Side-chain requirements of a minibinder against a SnoaL-like domain

A β-sheet face that mixes exposed hydrophobic side chains with polar and charged ones poses a chemical problem: a binder must cover the nonpolar surface without stripping water from polar groups that it cannot pair. Such a face, with its flanking loops, forms the site on this target, a SnoaL-like domain-containing protein from Sphingomonas. The binder is an 83-residue helical protein that approaches it with two helices. All structures and binding changes described here are computational predictions, not experimental observations.

Target sequence: MRTDGYSPAALVHAFYKARQDRDPEALRSWLADDVCWNEPVVGDHMGCLRGADAVVDMLKRALAATDGTFSLRVASVVETQSHCAAVIEWSADKNGKTIQGQDMAVFGFKGGSIAEASFFASDITNDQAFRES

Starting binder sequence: MSEEIEDIVEAILLLFKLVFKFIQRHVKNPKKRLKAFKELYDLLLEFIEIVYENEDDEDYFSKKSSKLVYRIFRIVRRIVKRR

Backbone model:
Amino acid sequence: MRTDGYSPAALVHAFYKARQDRDPEALRSWLADDVCWNEPVVGDHMGCLRGADAVVDMLKRALAATDGTFSLRVASVVETQSHCAAVIEWSADKNGKTIQGQDMAVFGFKGGSIAEASFFASDITNDQAFRES
Amino acid sequence: MSEEIEDIVEAILLLFKLVFKFIQRHVKNPKKRLKAFKELYDLLLEFIEIVYENEDDEDYFSKKSSKLVYRIFRIVRRIVKRR
């Protein structure tokens, strides 16, 4: 474990708290340097954004796209020794509208850090358009 | 959660991760890929519910998780048959 006493679920909660707190240094601290962040996208980034800096930069751009209104909550988790599945509820204001959704992710861990994440969205087309616009 | 159930949960979460990567690599059409990911999303949500509802009942957990695993493999089979 990167930090003593953190279970996979606790680490996921800490990561999302850092997202909610807008704390990119804390975000980076929970990610393995070589993290593989998989999202269901089209084009050349076909789902694998690699490296802690790249992931933090992407998350910062997503927050900026909502003028700082992006909000996330970990609604439930299922954990094992090396993985955690999480249901994540999110909301944001964009183009004068409140938009919300529910994503799911499976996180893999190495050395107490998030080493891999795979995201599942309930409406991938809408979620991708939101994140990219 | 018993050690046996936790081992099964671990294996199934690994399966979800592998199928996710399989879809990314082998389904290039965006519309078909979106559909496959949506199907996988629905199954993962069901799996989380199965764990919460049956963590103390190994027989029901094993029965429900086995049916879910079969449904995960149907996604893979469908992709393989399309080429």

Mutations are always in the binder. Each trial is made on, and compared with, the best design so far, called the parent sequence.

Trial 1. Following E6R+Y52F, the complex is predicted to be more stable. On helix 1, R6 still rests against target T80 but lacks the glutamate's hydrogen bond to the backbone of target Q81. On helix 2, F52 keeps the ring's contacts with target S76 and V78 and gives up the tyrosine's hydrogen bond to the backbone of target V77. Neither bond appears essential, although these contacts do not explain the gain. Both mutations enter the parent sequence.

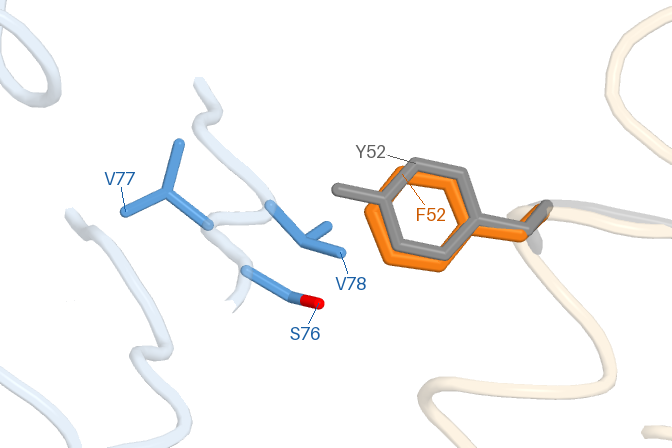
Y52F beside target S76, V77 and V78, with the old side chain in gray, the new one in orange and target residues in blue. Dashes in these pictures mark polar contacts in a single prediction; the description keeps to bonds found in a majority of the models.

Trial 2. L14Q+L45I is predicted to be affinity-reducing. Q14 on helix 1 still meets target H83, and I45 on helix 2 still meets target M104, while binder I48 loses target V87. A polar amide may cover the histidine less well than leucine does, or β-branching may fit poorly at position 45; the two effects cannot be separated. Neither mutation is kept.

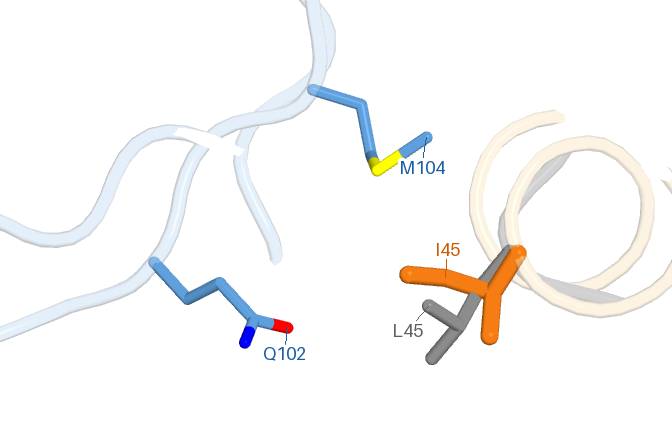
L45I with target Q102 and M104.

Trial 3. Applied to this binder, F37L+F52M is predicted to be detrimental to binding. On helix 2, F37 lies against target P40 and I124, whereas L37 only grazes target V41 and I124. M52 retains target S76 but loses V78. Each replacement of a flat ring gives up a nonpolar contact, which plausibly accounts for the decline. The parent sequence stands.

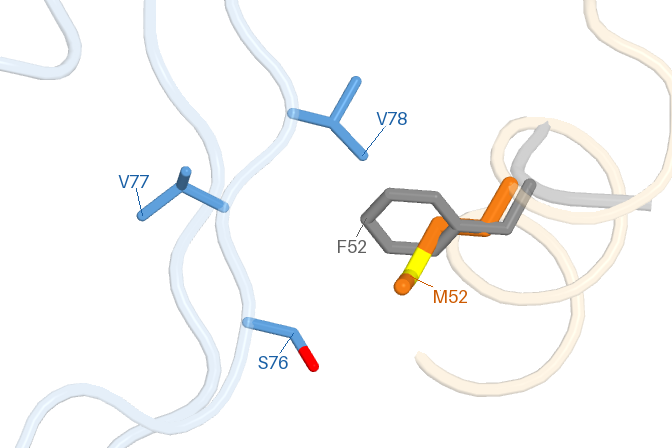
F52M with target S76, V77 and V78.

Trial 4. With Q24W+L44N in place, the modelled binder falls far short of the parent sequence. W24 on helix 1 trades a hydrogen bond to the backbone of target E39 for packing against target P40 and M46. L44 on helix 2 touches target M104, V106 and F120, but N44 reaches only M104. A short polar side chain on this hydrophobic patch is a likely cost, though the tryptophan may contribute. The pair is dropped.

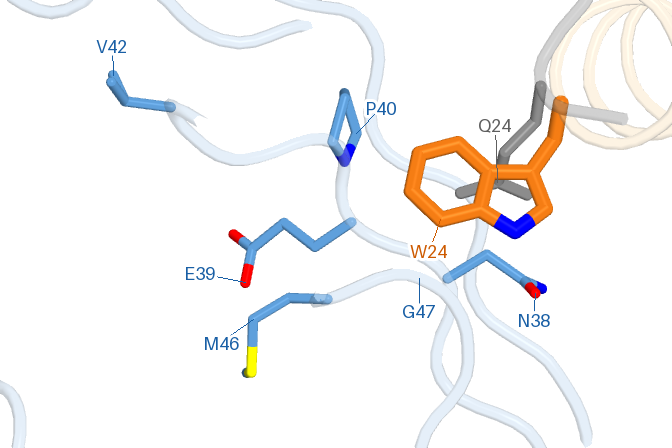
Q24W near target N38, E39, P40, V42, M46 and G47.

Trial 5. The computed interface of V9I+E10M+F37Q is likely worse than that of the parent sequence. I9 meets target T80 as valine does. On helix 1, E10 hydrogen-bonds to the side chains of target T80 and S82 and to the backbone of target Q81 and S82; M10 keeps only packing against T80. Q37 loses target P40. Either the unpaired loop or the missing ring could be responsible, and none of the mutations is retained.

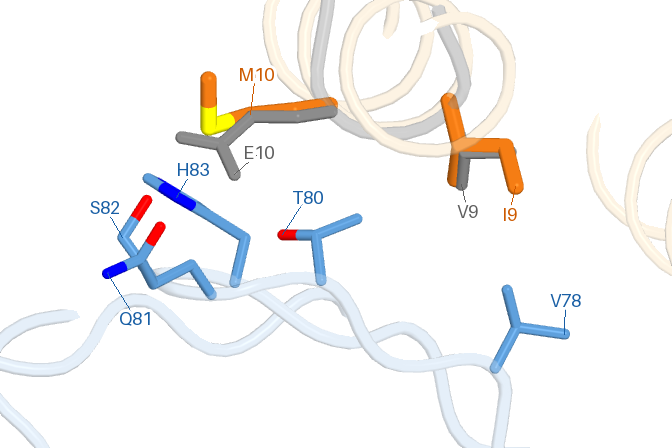
E10M and V9I beside target V78, T80, Q81, S82 and H83.

Trial 6. The prediction for L40W+Y41Q, both on helix 2, is a probably weaker binder. W40 contacts target F120, as leucine does, so its bulk adds no partner. Y41 hydrogen-bonds to target Q102 and lies across target M104, F120, A121 and S122. Q41 keeps most of that packing but bonds instead to the backbone of target A121 and S122. The contacts identify no clear cause, and the parent sequence is unchanged.

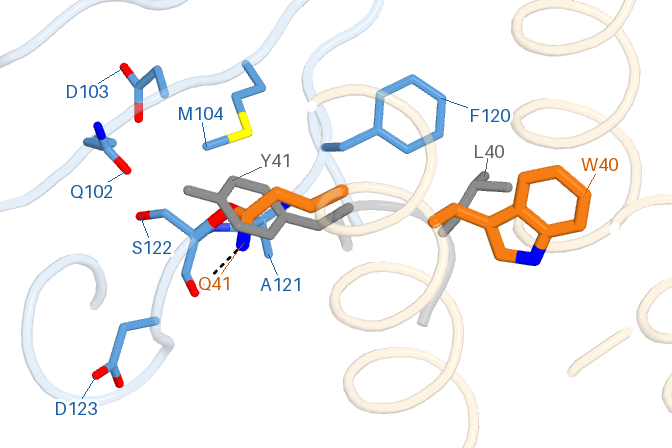
Y41Q and L40W with target Q102, D103, M104 and F120 through D123.

Trial 7. Following L40Q+Y41E, the complex is predicted to be about equally stable. Q40 still touches target F120, and E41 packs against target M104, F120 and A121 without bonding to Q102. Their methylene groups may supply enough nonpolar contact. The tyrosine and its hydrogen bonds thus seem dispensable in this pairing, so their loss alone is a poor explanation for trial 6. The variant is not adopted.

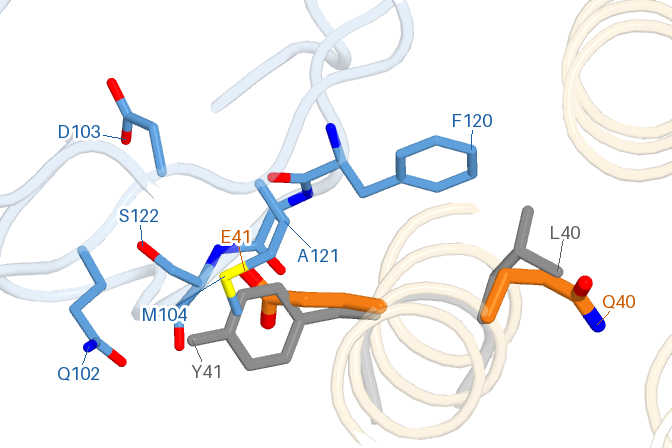
Y41E and L40Q with target Q102, D103, M104, F120, A121 and S122.

Trial 8. M1T+L40A is expected to lower affinity. The N-terminal M1 only brushes target E79, and neither T1 nor A40 holds a persistent contact. Alanine may be too short to reach target F120, which leucine, tryptophan and glutamine all touch. However, the binder also sits differently on the target, so a local explanation is tentative. Both mutations are discarded.

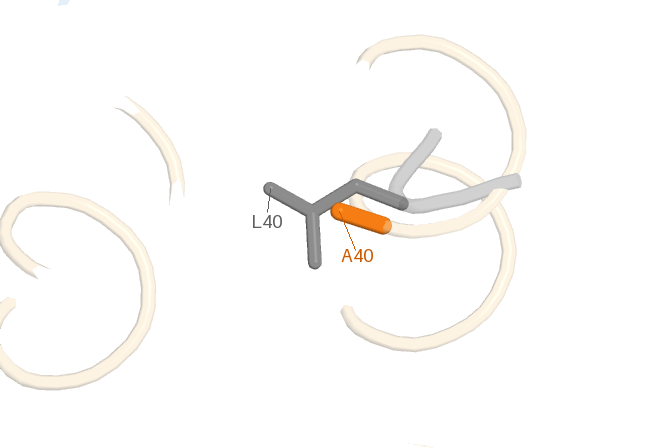
L40A, with the old binder laid onto the new pose and no target residue close enough to be drawn.

Trial 9. R6S+E10A+K21R, all on helix 1, is predicted to be strongly detrimental to binding. The variant has no reliable placement, so its contacts are unknown. In the parent sequence, R6 touches target T80, E10 bonds to the target's T80–S82 loop, and K21 forms a salt bridge with target E116. Alanine cannot make the side-chain bonds of E10, which may matter, but the other mutations could share the blame. None is carried forward.

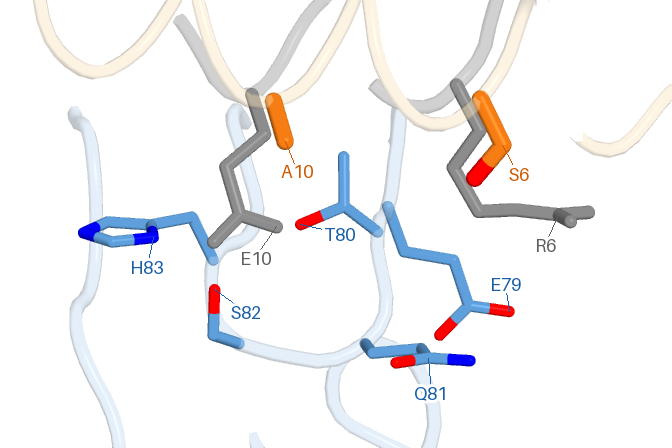
E10A and R6S with target E79 through H83.

Trial 10. With K38Y+L44V in place, the binder is predicted to underperform the parent sequence by a wide margin. Its position on the target becomes uncertain. On helix 2, K38 ordinarily rests against target S122, and L44 against target M104, V106 and F120. Valine is nonpolar but shorter and less suited to a helix, so position 44 may need leucine's shape as well as its hydrophobicity. The effect of Y38 is unresolved, and the pair is rejected.

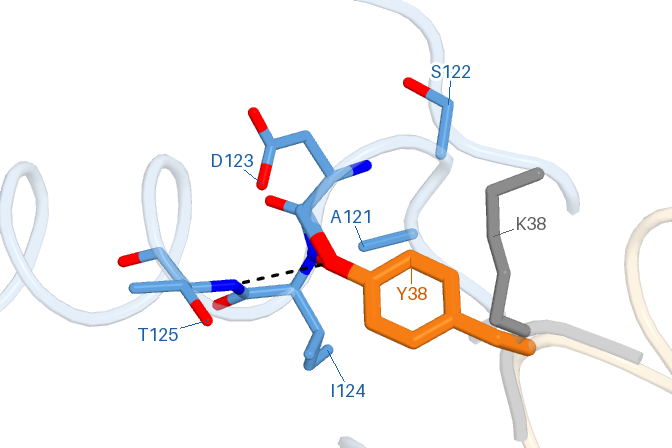
K38Y near target A121 through T125.

Trial 11. The computed interface of L13F+K17M, both on helix 1, is likely far better than that of the parent sequence. L13 touches target A85 and V106; F13 keeps both and adds target V78, T80, H83 and C84. M17 gives up the lysine's hydrogen bond to target H83 and salt bridge with target E116, and packs against target V106, E116 and A117. Broader nonpolar coverage, with no lysine charge to desolvate, plausibly outweighs the lost polar bonds. The credit belongs to the pair, and both enter the parent sequence.

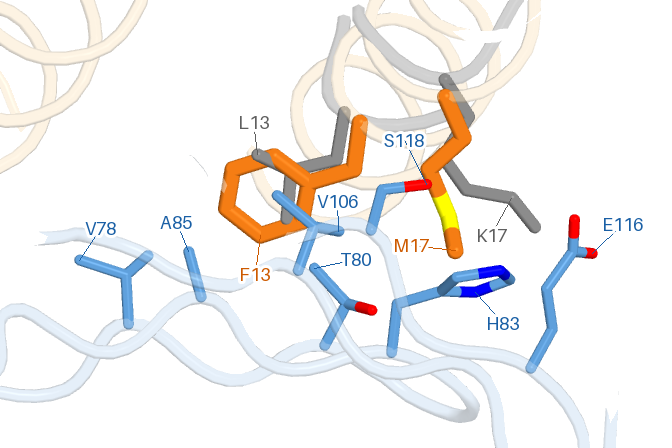
L13F and K17M against target V78, T80, H83, A85, V106, E116 and S118.

Trial 12. The prediction for R6Y+E10K+F37Y is a probably much weaker binder. No dependable binding mode emerges. Lysine reverses the charge at position 10 and cannot accept the hydrogen bonds that E10 receives from the target's T80–S82 loop. The tyrosines alter the side chains facing target T80 (position 6) and target P40 and I124 (position 37), with unknown effect. The parent sequence stands.

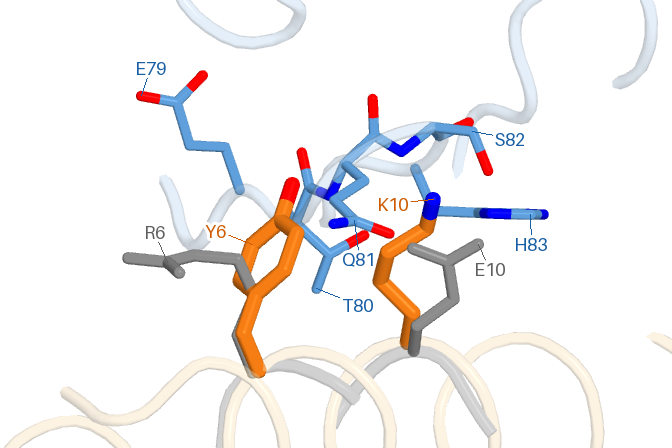
E10K and R6Y near target E79 through H83, with the variant laid onto the earlier design's pose.

Trial 13. Following R6Y+E10L, the complex is predicted to be far less stable. Its geometry is again uncertain, this time with F37 intact, so changes at positions 6 and 10 suffice. Leucine offers no hydrogen bonds to the target's T80–S82 loop. Yet M10 also lacks them and keeps a defined placement in trial 5, so the loss of R6 may contribute. Neither mutation is kept.

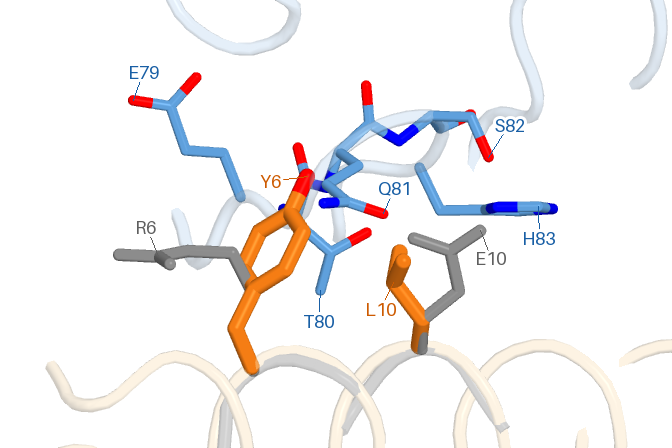
E10L and R6Y near target E79 through H83, with the variant laid onto the earlier design's pose.

Trial 14. M1D+K21R+I48V is predicted to be strongly affinity-reducing. D1 makes no lasting contact, where M1 only skims target V78. R21 keeps the positive charge but loses the salt bridge with target E116, merely brushing target C36 and N38. On helix 2, V48 meets target V78 and M104 instead of V87. The broken ion pair is a plausible cause, particularly as contact with target V87 also disappears in trial 7 without net penalty. All three mutations are dropped.

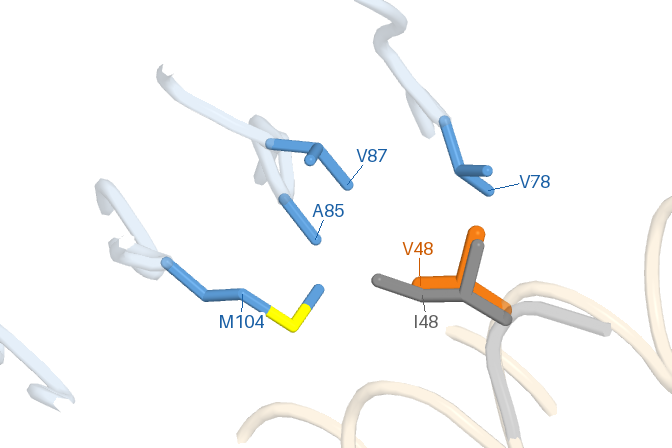
I48V among target V78, A85, V87 and M104.

Trial 15. Applied to this binder, L14I+F20H+L34P is predicted to be beneficial for binding. I14 keeps the contact with target H83. On helix 1, H20 preserves the phenylalanine's packing against target N38, E39, P40, S118 and F120, and adds a hydrogen bond to the backbone of target F119. On helix 2, P34 retains target I124 but loses V42 and T125, while binder F16 gains target F120. A ring that both packs and hydrogen-bonds may suit this partly polar spot, though its effect is not isolated. All three mutations enter the parent sequence.

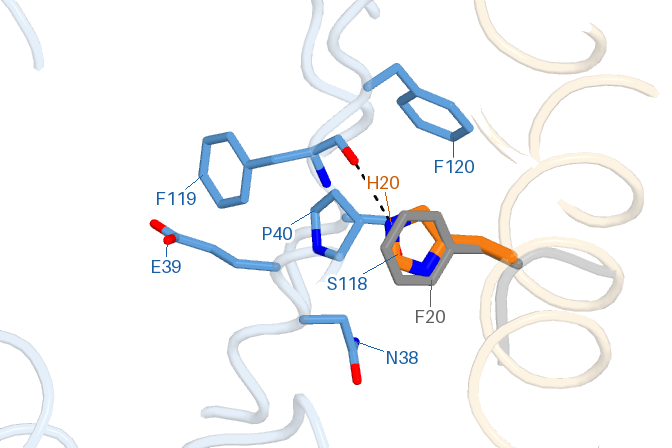
F20H with target N38, E39, P40, S118, F119 and F120.

Trial 16. With F37T+L45M in place, the modelled binder underperforms the parent sequence. T37 holds target I124 but loses P40, as leucine and glutamine do at this position, and M45 still contacts target M104. Binder H20 also loses its bond to target F119, and binder F16 its contact with target F120. The F37 ring may therefore support neighboring contacts, although M45 cannot be excluded as a cause. The pair is not retained.

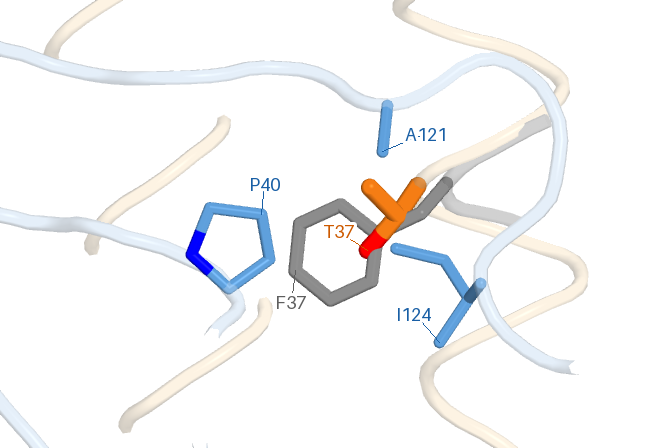
F37T with target P40, A121 and I124.

Trial 17. The computed interface of M17E+L44H is likely far worse than that of the parent sequence. The variant cannot be placed with confidence. M17 normally covers target V106, E116, A117 and S118, where a glutamate would probably be repelled by E116. Histidine would bring a polar ring to the target patch of M104, V106 and F120 that L44 covers. Either could be costly, and both mutations are discarded.

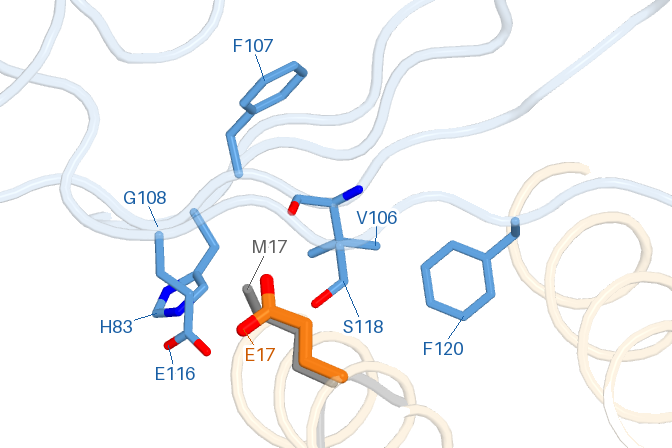
M17E near target H83, V106, F107, G108, E116, S118 and F120, with the variant laid onto the earlier design's pose.

The best design overall comes from trial 15 and carries E6R+L13F+L14I+K17M+F20H+L34P+Y52F. It is predicted to bind far better than the starting binder, and its interface is modelled with confidence.

Final binder sequence: MSEEIRDIVEAIFILFMLVHKFIQRHVKNPKKRPKAFKELYDLLLEFIEIVFENEDDEDYFSKKSSKLVYRIFRIVRRIVKRR

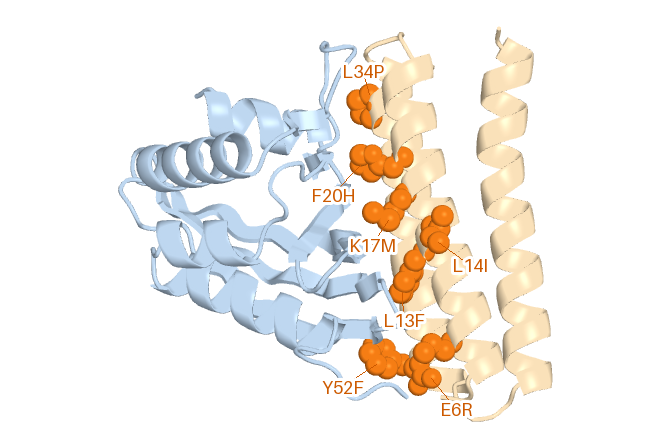
The final complex, with the target in pale blue, the binder in pale orange and side chains that differ from the start as orange spheres.

The predictions favor a broad nonpolar center held between specific polar contacts, with the caution that every trial changes several positions. At the center, they favor an aromatic ring at binder position 13 over target V78, A85 and V106, methionine at 17 beside target V106 and E116, and leucine at 44 on target M104, V106 and F120. Binder F37, spanning target P40 and I124, and F52, against target S76 and V78, extend this surface, supported by L45 and I48. The favored polar partners are binder E10 for the target's T80–S82 loop, with R6 nearby, K21 for target E116, and H20 for the backbone of target F119. Binder positions 40 and 41 tolerate the polar pair of glutamine and glutamate, provided, it seems, that side chains still reach target F120.

The predictions disfavor variants that replace E10, shorten or polarize position 44, remove the ring at 37, exchange K21 for arginine, or place an acid at 17 beside target E116. Hydrogen bonds and salt bridges are not all worth preserving, since the largest predicted gain comes with trading those of binder K17 for wider nonpolar packing.